# Fitting a helical minibinder to a SUKH-3 immunity protein

How do you cover an oily patch when charged groups surround it? That is the problem at this site on the SUKH-3 immunity protein of a Nonomuraea toxin-antitoxin system. Its strands expose tryptophan and valine among polar side chains, while its loops mix proline, glycine and leucine with glutamate and arginine. A binder has to reckon with shape and charge together.

Target sequence: MNPLMMLTPEVLRHRDAARKLVQLRDQLVGLGIAAETRENDSTLMVPRPEPGLPIWVVIEHGGTFYSWDAGQQRHPAHDPQGAALALAKLVERPR

Starting binder sequence: VSEEEKERVLAELDEIEKRAKRIIKAGELEAIKKFLRDADRIWWSLYDRAKGDPELAREIDSRMKSIVREVMPKYVKVLAQQ

All the structures and binding effects here come from computation, not experiment. Each design is made from, and compared with, the best one so far, called the working design. Mutations are always in the 82-residue binder, and target residues are identified as such.

## Design 1: M72F

Q: M72, in binder helix 3, rests against W56 on a target strand. Is the predicted effect of M72F on affinity positive, negative, or null?

A: Strongly negative, so M72 stays. F72 reaches target T43 and V58 as well as W56, but touching more does not mean fitting better. A rigid ring probably cannot settle against this surface as flexible methionine does.

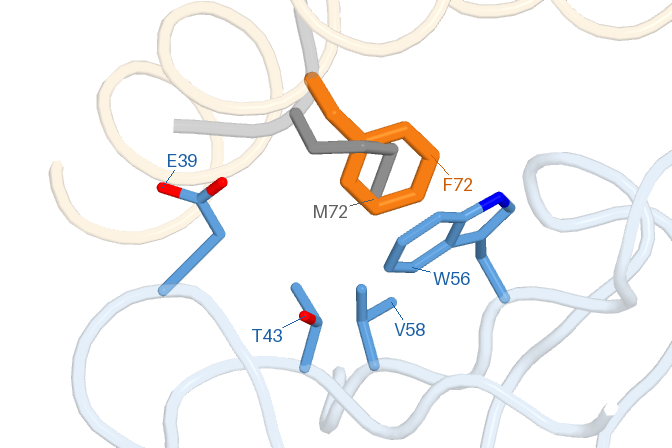
M72F is shown with the old side chain in gray, the new one in orange, and target E39, T43, W56 and V58 in blue. In every panel, a dashed line is a polar contact in that particular model; the text goes by what most predictions agree on, which may be fewer bonds.

## Design 2: L79K

Q: L79, further along binder helix 3, lies against target strand residues V58 and E60. What is the expected binding outcome of L79K?

A: Probably much diminished binding, and L79 is retained. K79 keeps both neighbors and forms a salt bridge with target E60. However, binder K33 loses its own bridge to that glutamate, and binder R37 leaves target A70. The lysine may merely displace an existing ion pair while sacrificing leucine's nonpolar fit.

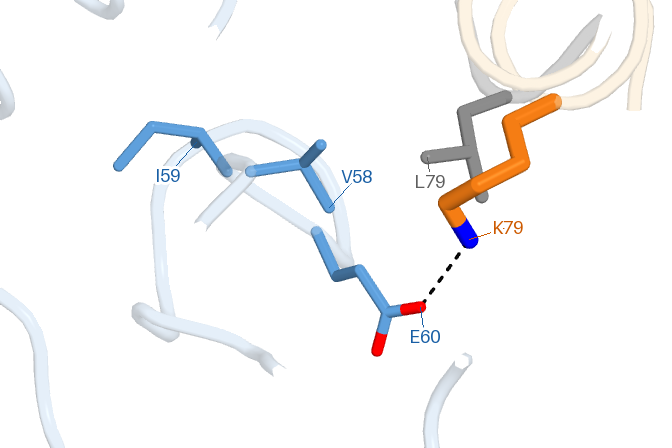
L79K appears beside target V58, I59 and E60.

## Design 3: R69A

Q: R69, in binder helix 3, sits near another positive charge, target R38. May I ask whether R69A is bad news for predicted binding?

A: No, it's good news, and this becomes the working design. A69 only grazes target W56, while binder R37 loses contact with target A70 and binder V68 with target W56. Removing charge repulsion and bulk from this spot plausibly outweighs those losses.

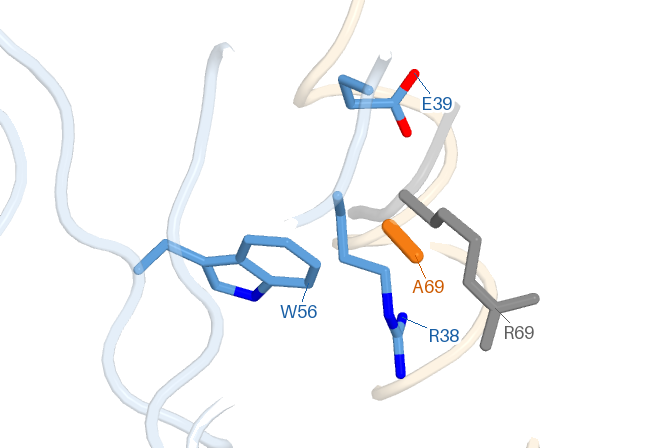
R69A is shown with target R38, E39 and W56.

## Design 4: I60V

Q: I60, in binder helix 3, has no lasting contact with the target. As we decide what to keep, should we expect the I60V variant to bind worse than the working design?

A: No, it is predicted to bind better, so I60V is carried forward with R69A. V60 does not engage the target either, leaving the gain unexplained by contacts. The shorter side chain might alter how the binder's helices sit together.

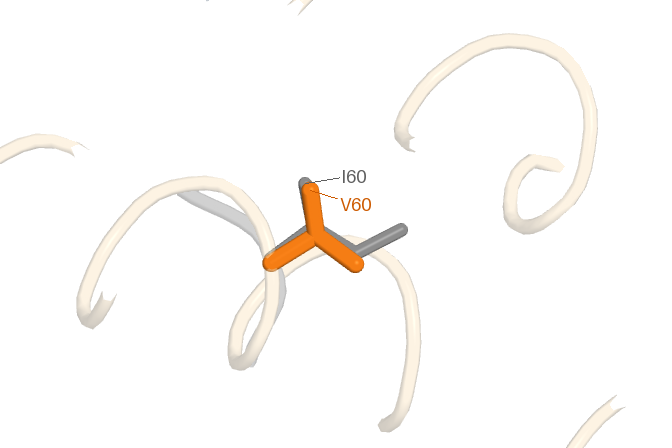
I60V is shown with no target residue near enough to draw.

## Design 5: W43L

Q: W43, in binder helix 2, covers the target loop at P51, G52 and L53. Is the modelled effect of W43L on affinity positive, negative, or null?

A: Essentially null, and the mutation is not adopted. L43 still meets target G52 and L53, while binder W44 picks up target P51. That neighbor may compensate for the missing ring.

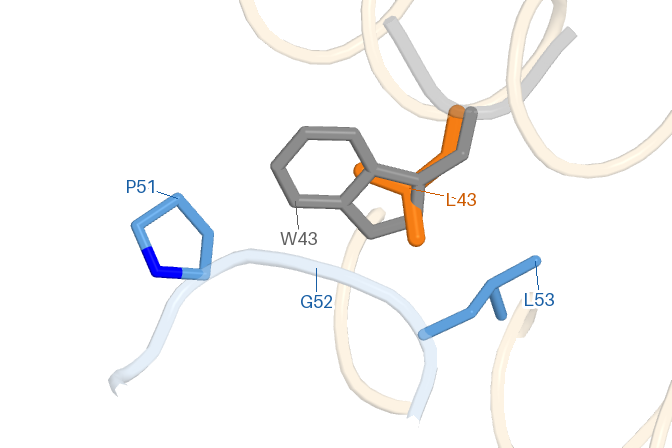
W43L appears with target P51, G52 and L53.

## Design 6: D40W

Q: In the working design, D40 of helix 2 forms a salt bridge with target R95. What is the expected binding outcome of D40W?

A: Probably unchanged binding, so D40 stays. W40 gives up the ion pair and leans on target L53 and R95 instead. Tryptophan can lie against both leucine and arginine, and this packing may roughly repay the lost attraction.

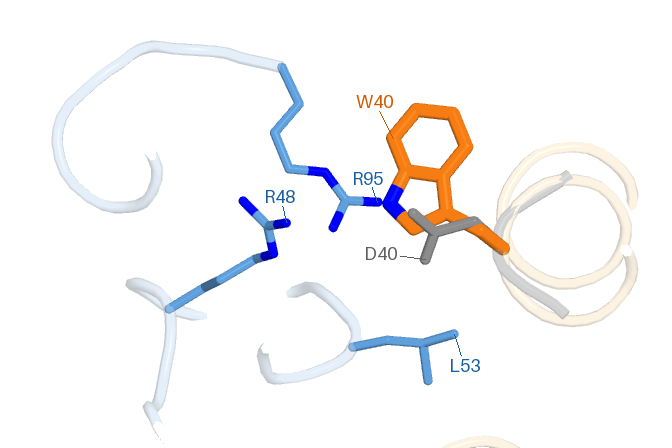
D40W is shown among target R48, L53 and R95.

## Design 7: A69M

Q: A69 of the working design sits against target W56. If you don't mind my asking, is A69M bad news for computed binding?

A: Yes, it's bad news, and alanine remains. M69 touches the same tryptophan and finds no new partner, while binder V68 loses target L53. Methionine is uncharged, so the likelier trouble is its length, which may disturb the packing next door.

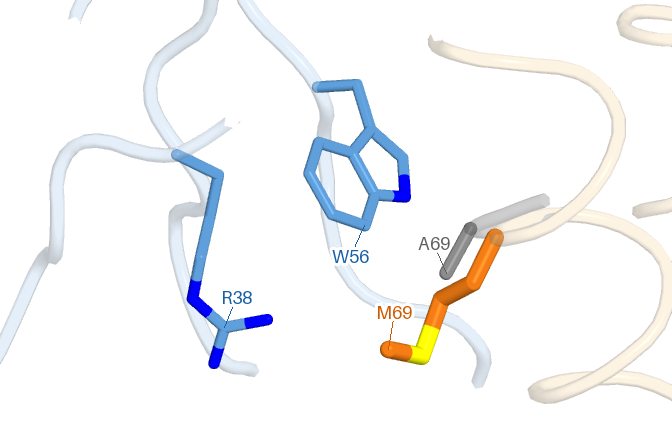
A69M appears beside target R38 and W56.

## Design 8: V76Y

Q: V76, in binder helix 3, contacts target strand residues S42 and T43. In choosing which design to keep, should we expect V76Y to bind worse than the working design?

A: No, the prediction is about the same, and V76 is kept. Y76 stays on target S42, leaves target T43 and makes a hydrogen bond to target H14. The new polar contact may simply balance the lost packing.

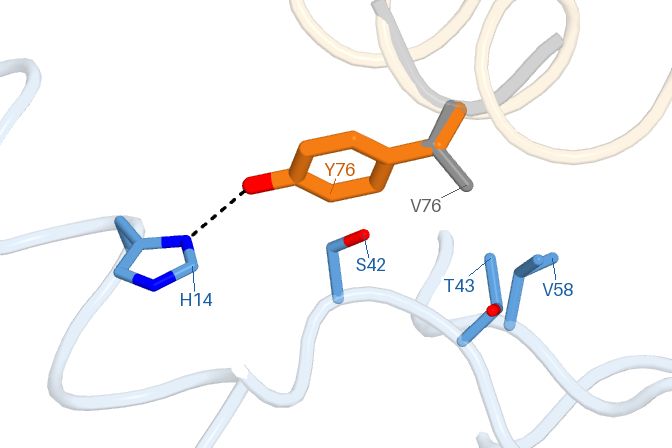
V76Y is shown with target H14, S42, T43 and V58.

## Design 9: V68I

Q: V68, in helix 3 of the working design, touches target L53. Is the predicted effect of V68I on affinity positive, negative, or null?

A: Negative, so V68 stays. I68 spans target L53 and W56, which looks attractive and does not itself explain the decline. Perhaps the space between loop and strand is too snug for an extra carbon.

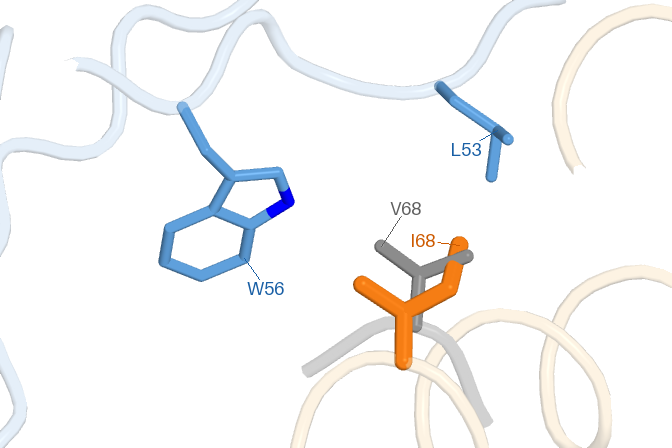
V68I appears with target L53 and W56.

## Design 10: A69V

Q: Binder A69 offers just a methyl group to target W56. What is the expected binding outcome of A69V?

A: Probably diminished binding, and A69 is retained. V69 still meets target W56, but binder V68 shifts from target L53 to W56, and binder K65 moves onto that leucine. Together with the methionine result, this suggests that side chains larger than alanine unsettle the local fit.

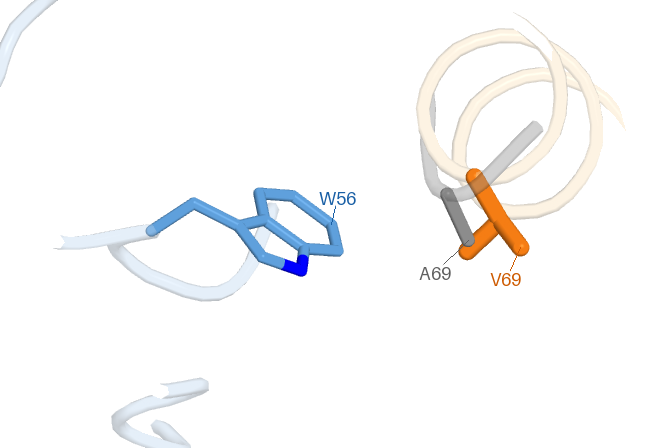
A69V is shown next to target W56.

## Design 11: W44Y

Q: W44, in binder helix 2, lies against R95, the target's last residue. Might W44Y be bad news for modelled binding?

A: No, it is neither good nor bad, and W44 stays. Y44 keeps the contact with target R95. Either aromatic ring can offer a flat face to arginine, or this contact may just contribute little.

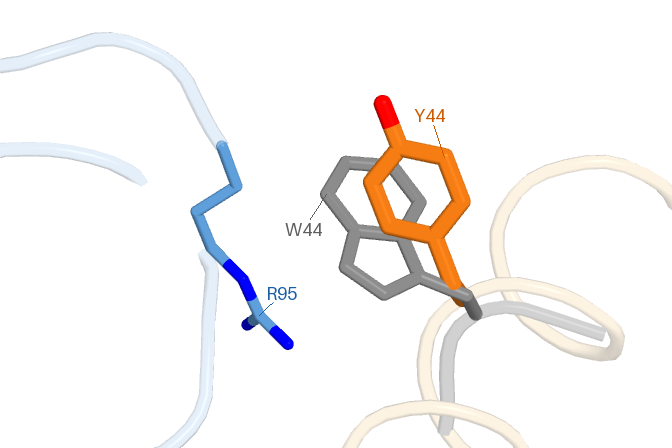
W44Y appears alongside target R95.

## Design 12: K33N+Y47A+P73V

Q: In binder helix 2, K33 touches target A70 and Y47 touches target P51; in helix 3, P73 meets target E39. Before we choose, may I ask whether K33N+Y47A+P73V is predicted to bind worse than the working design?

A: Yes, far worse, and none of these mutations is kept. N33 scarcely reaches target A70, A47 has no stable partner, and binder L79 loses target E60. V73 still meets target E39. Lost packing at the target's loops is a plausible cause, though replacing proline could also reshape helix 3. No single mutation can be blamed.

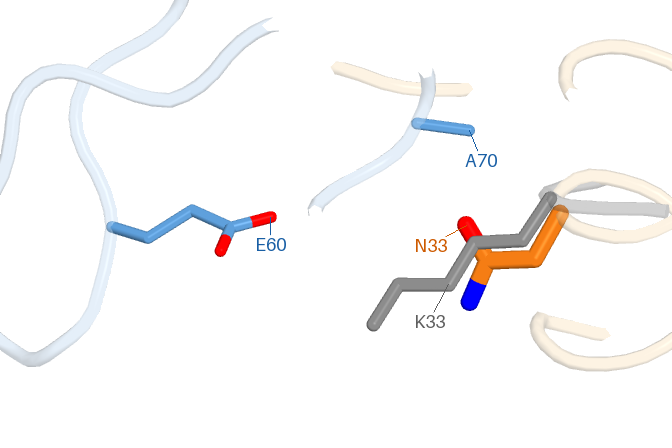
K33N is shown with target E60 and A70.

## Design 13: Y75Q

Q: Y75, in binder helix 3, rests on target V58. Is the computed effect of Y75Q on affinity positive, negative, or null?

A: Negative, so tyrosine remains. Q75 makes only glancing contact with target V58. A smaller, polar amide probably covers this oily strand residue less well than a broad ring does.

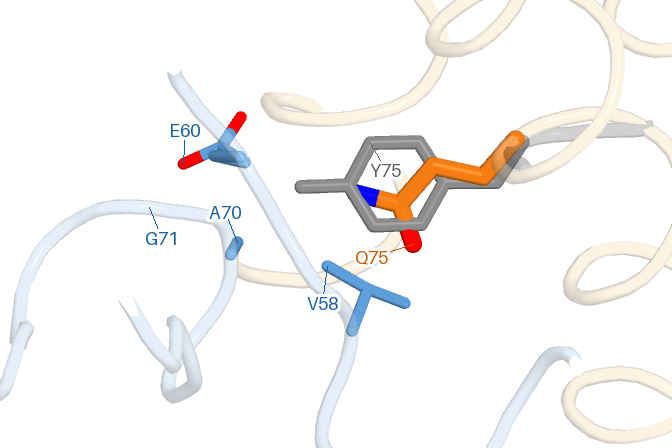
Y75Q appears with target V58, E60, A70 and G71.

## Design 14: E7R+W43S+W44E

Q: E7, in binder helix 1, has no persistent target partner. Binder W43 covers target P51, G52 and L53, and binder W44 meets target R95. What is the expected binding outcome of E7R+W43S+W44E?

A: Probably unchanged binding, so the working design stands. R7 remains off the interface, S43 keeps only target L53, and E44 just brushes target R95 despite their opposite charges. The two tryptophans seem less important than their size suggests, although the mutations could be offsetting one another.

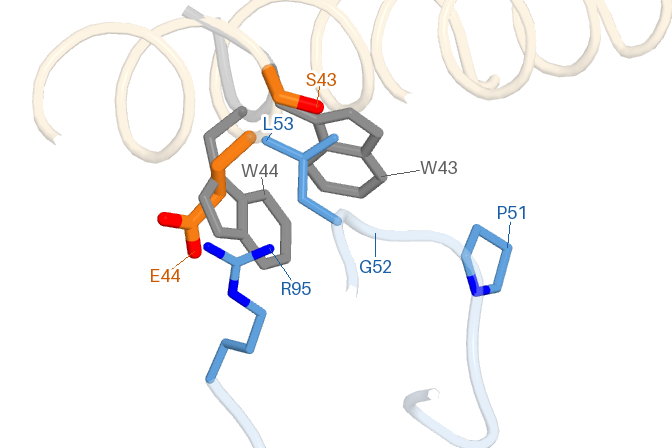
W43S+W44E is shown with target P51, G52, L53 and R95.

## Design 15: K18A+D38G+W43Y

Q: Neither K18 in binder helix 1 nor D38 in helix 2 holds a contact with the target, whereas binder W43 lies across target P51, G52 and L53. May I ask whether K18A+D38G+W43Y is bad news for predicted binding?

A: No, it's good news, and all three mutations enter the working design. Y43 rests on target G52 and L53 and hydrogen-bonds to that glycine's backbone. A18 and G38 stay off the interface. Binder L36 gains target A70 and binder W44 gains target P51 and G52, while binder D40 loses its salt bridge to target R95.

Glycine leaves its backbone accessible, which may suit tyrosine's hydroxyl. Still, no design tests W43Y alone, so the credit belongs to the combination.

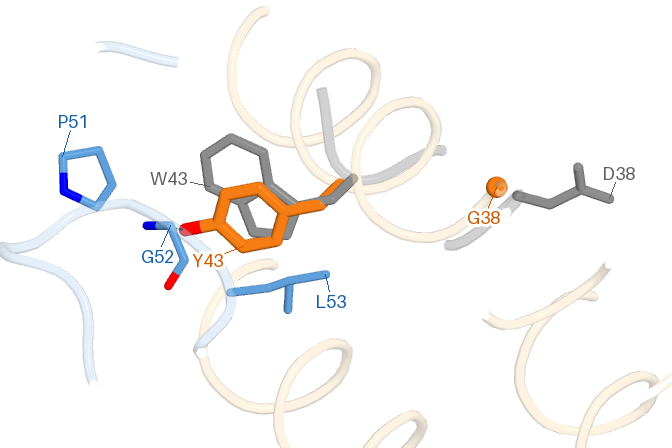
D38G+W43Y appears with target P51, G52 and L53.

## Design 16: E70D

Q: E70, in binder helix 3, makes no sustained contact with the target. In deciding what to keep, should we expect E70D to bind worse than the working design?

A: No, predicted binding is about the same, and E70 stays. D70 likewise has no regular target partner. Shortening this side chain while preserving its charge probably changes little that the target can sense.

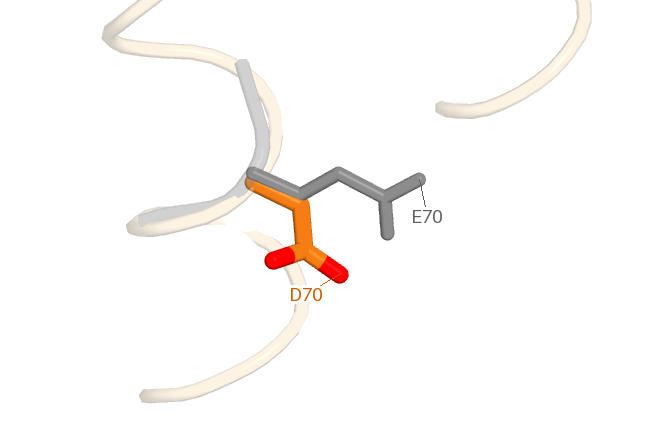
E70D is shown without target residues, as none is close enough to draw.

## What this target wants from a binder

The best design overall carries K18A+D38G+W43Y+I60V+R69A. It is predicted to bind far better than the start, and its interface is modelled with confidence.

Final binder sequence: VSEEEKERVLAELDEIEARAKRIIKAGELEAIKKFLRGADRIYWSLYDRAKGDPELAREVDSRMKSIVAEVMPKYVKVLAQQ

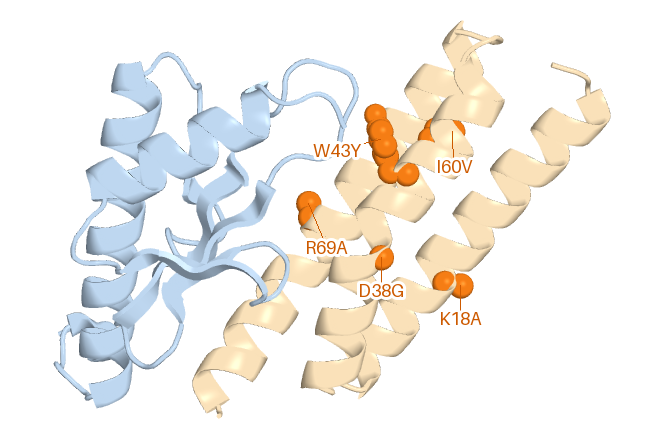
The whole final complex has the target in pale blue, the binder in pale orange, and side chains that differ from the start as orange spheres.

The predictions favor a closely fitted, nonpolar face on binder helix 3 against target L53, W56 and V58. That means small alanine at 69, valine rather than isoleucine at 68, flexible methionine at 72, tyrosine's ring at 75 and leucine at 79. Position 76 accepts valine or tyrosine.

Binder helix 2 follows the target's loops and appears more tolerant at 40, 43 and 44. The favored combination places binder Y43 at the backbone of target G52, and also includes A18 and G38. Those two and binder V60 show that positions away from the interface deserve attention. Binder K33, Y47 and P73 are best preserved, since replacing them together sharply lowers predicted binding.

The predictions argue against extra bulk at binder positions 68 and 69, phenylalanine at 72, glutamine at 75, and positive charge at 69 or 79. On this surface, they appear to reward a side chain that fits its space more than one that simply touches more of the target.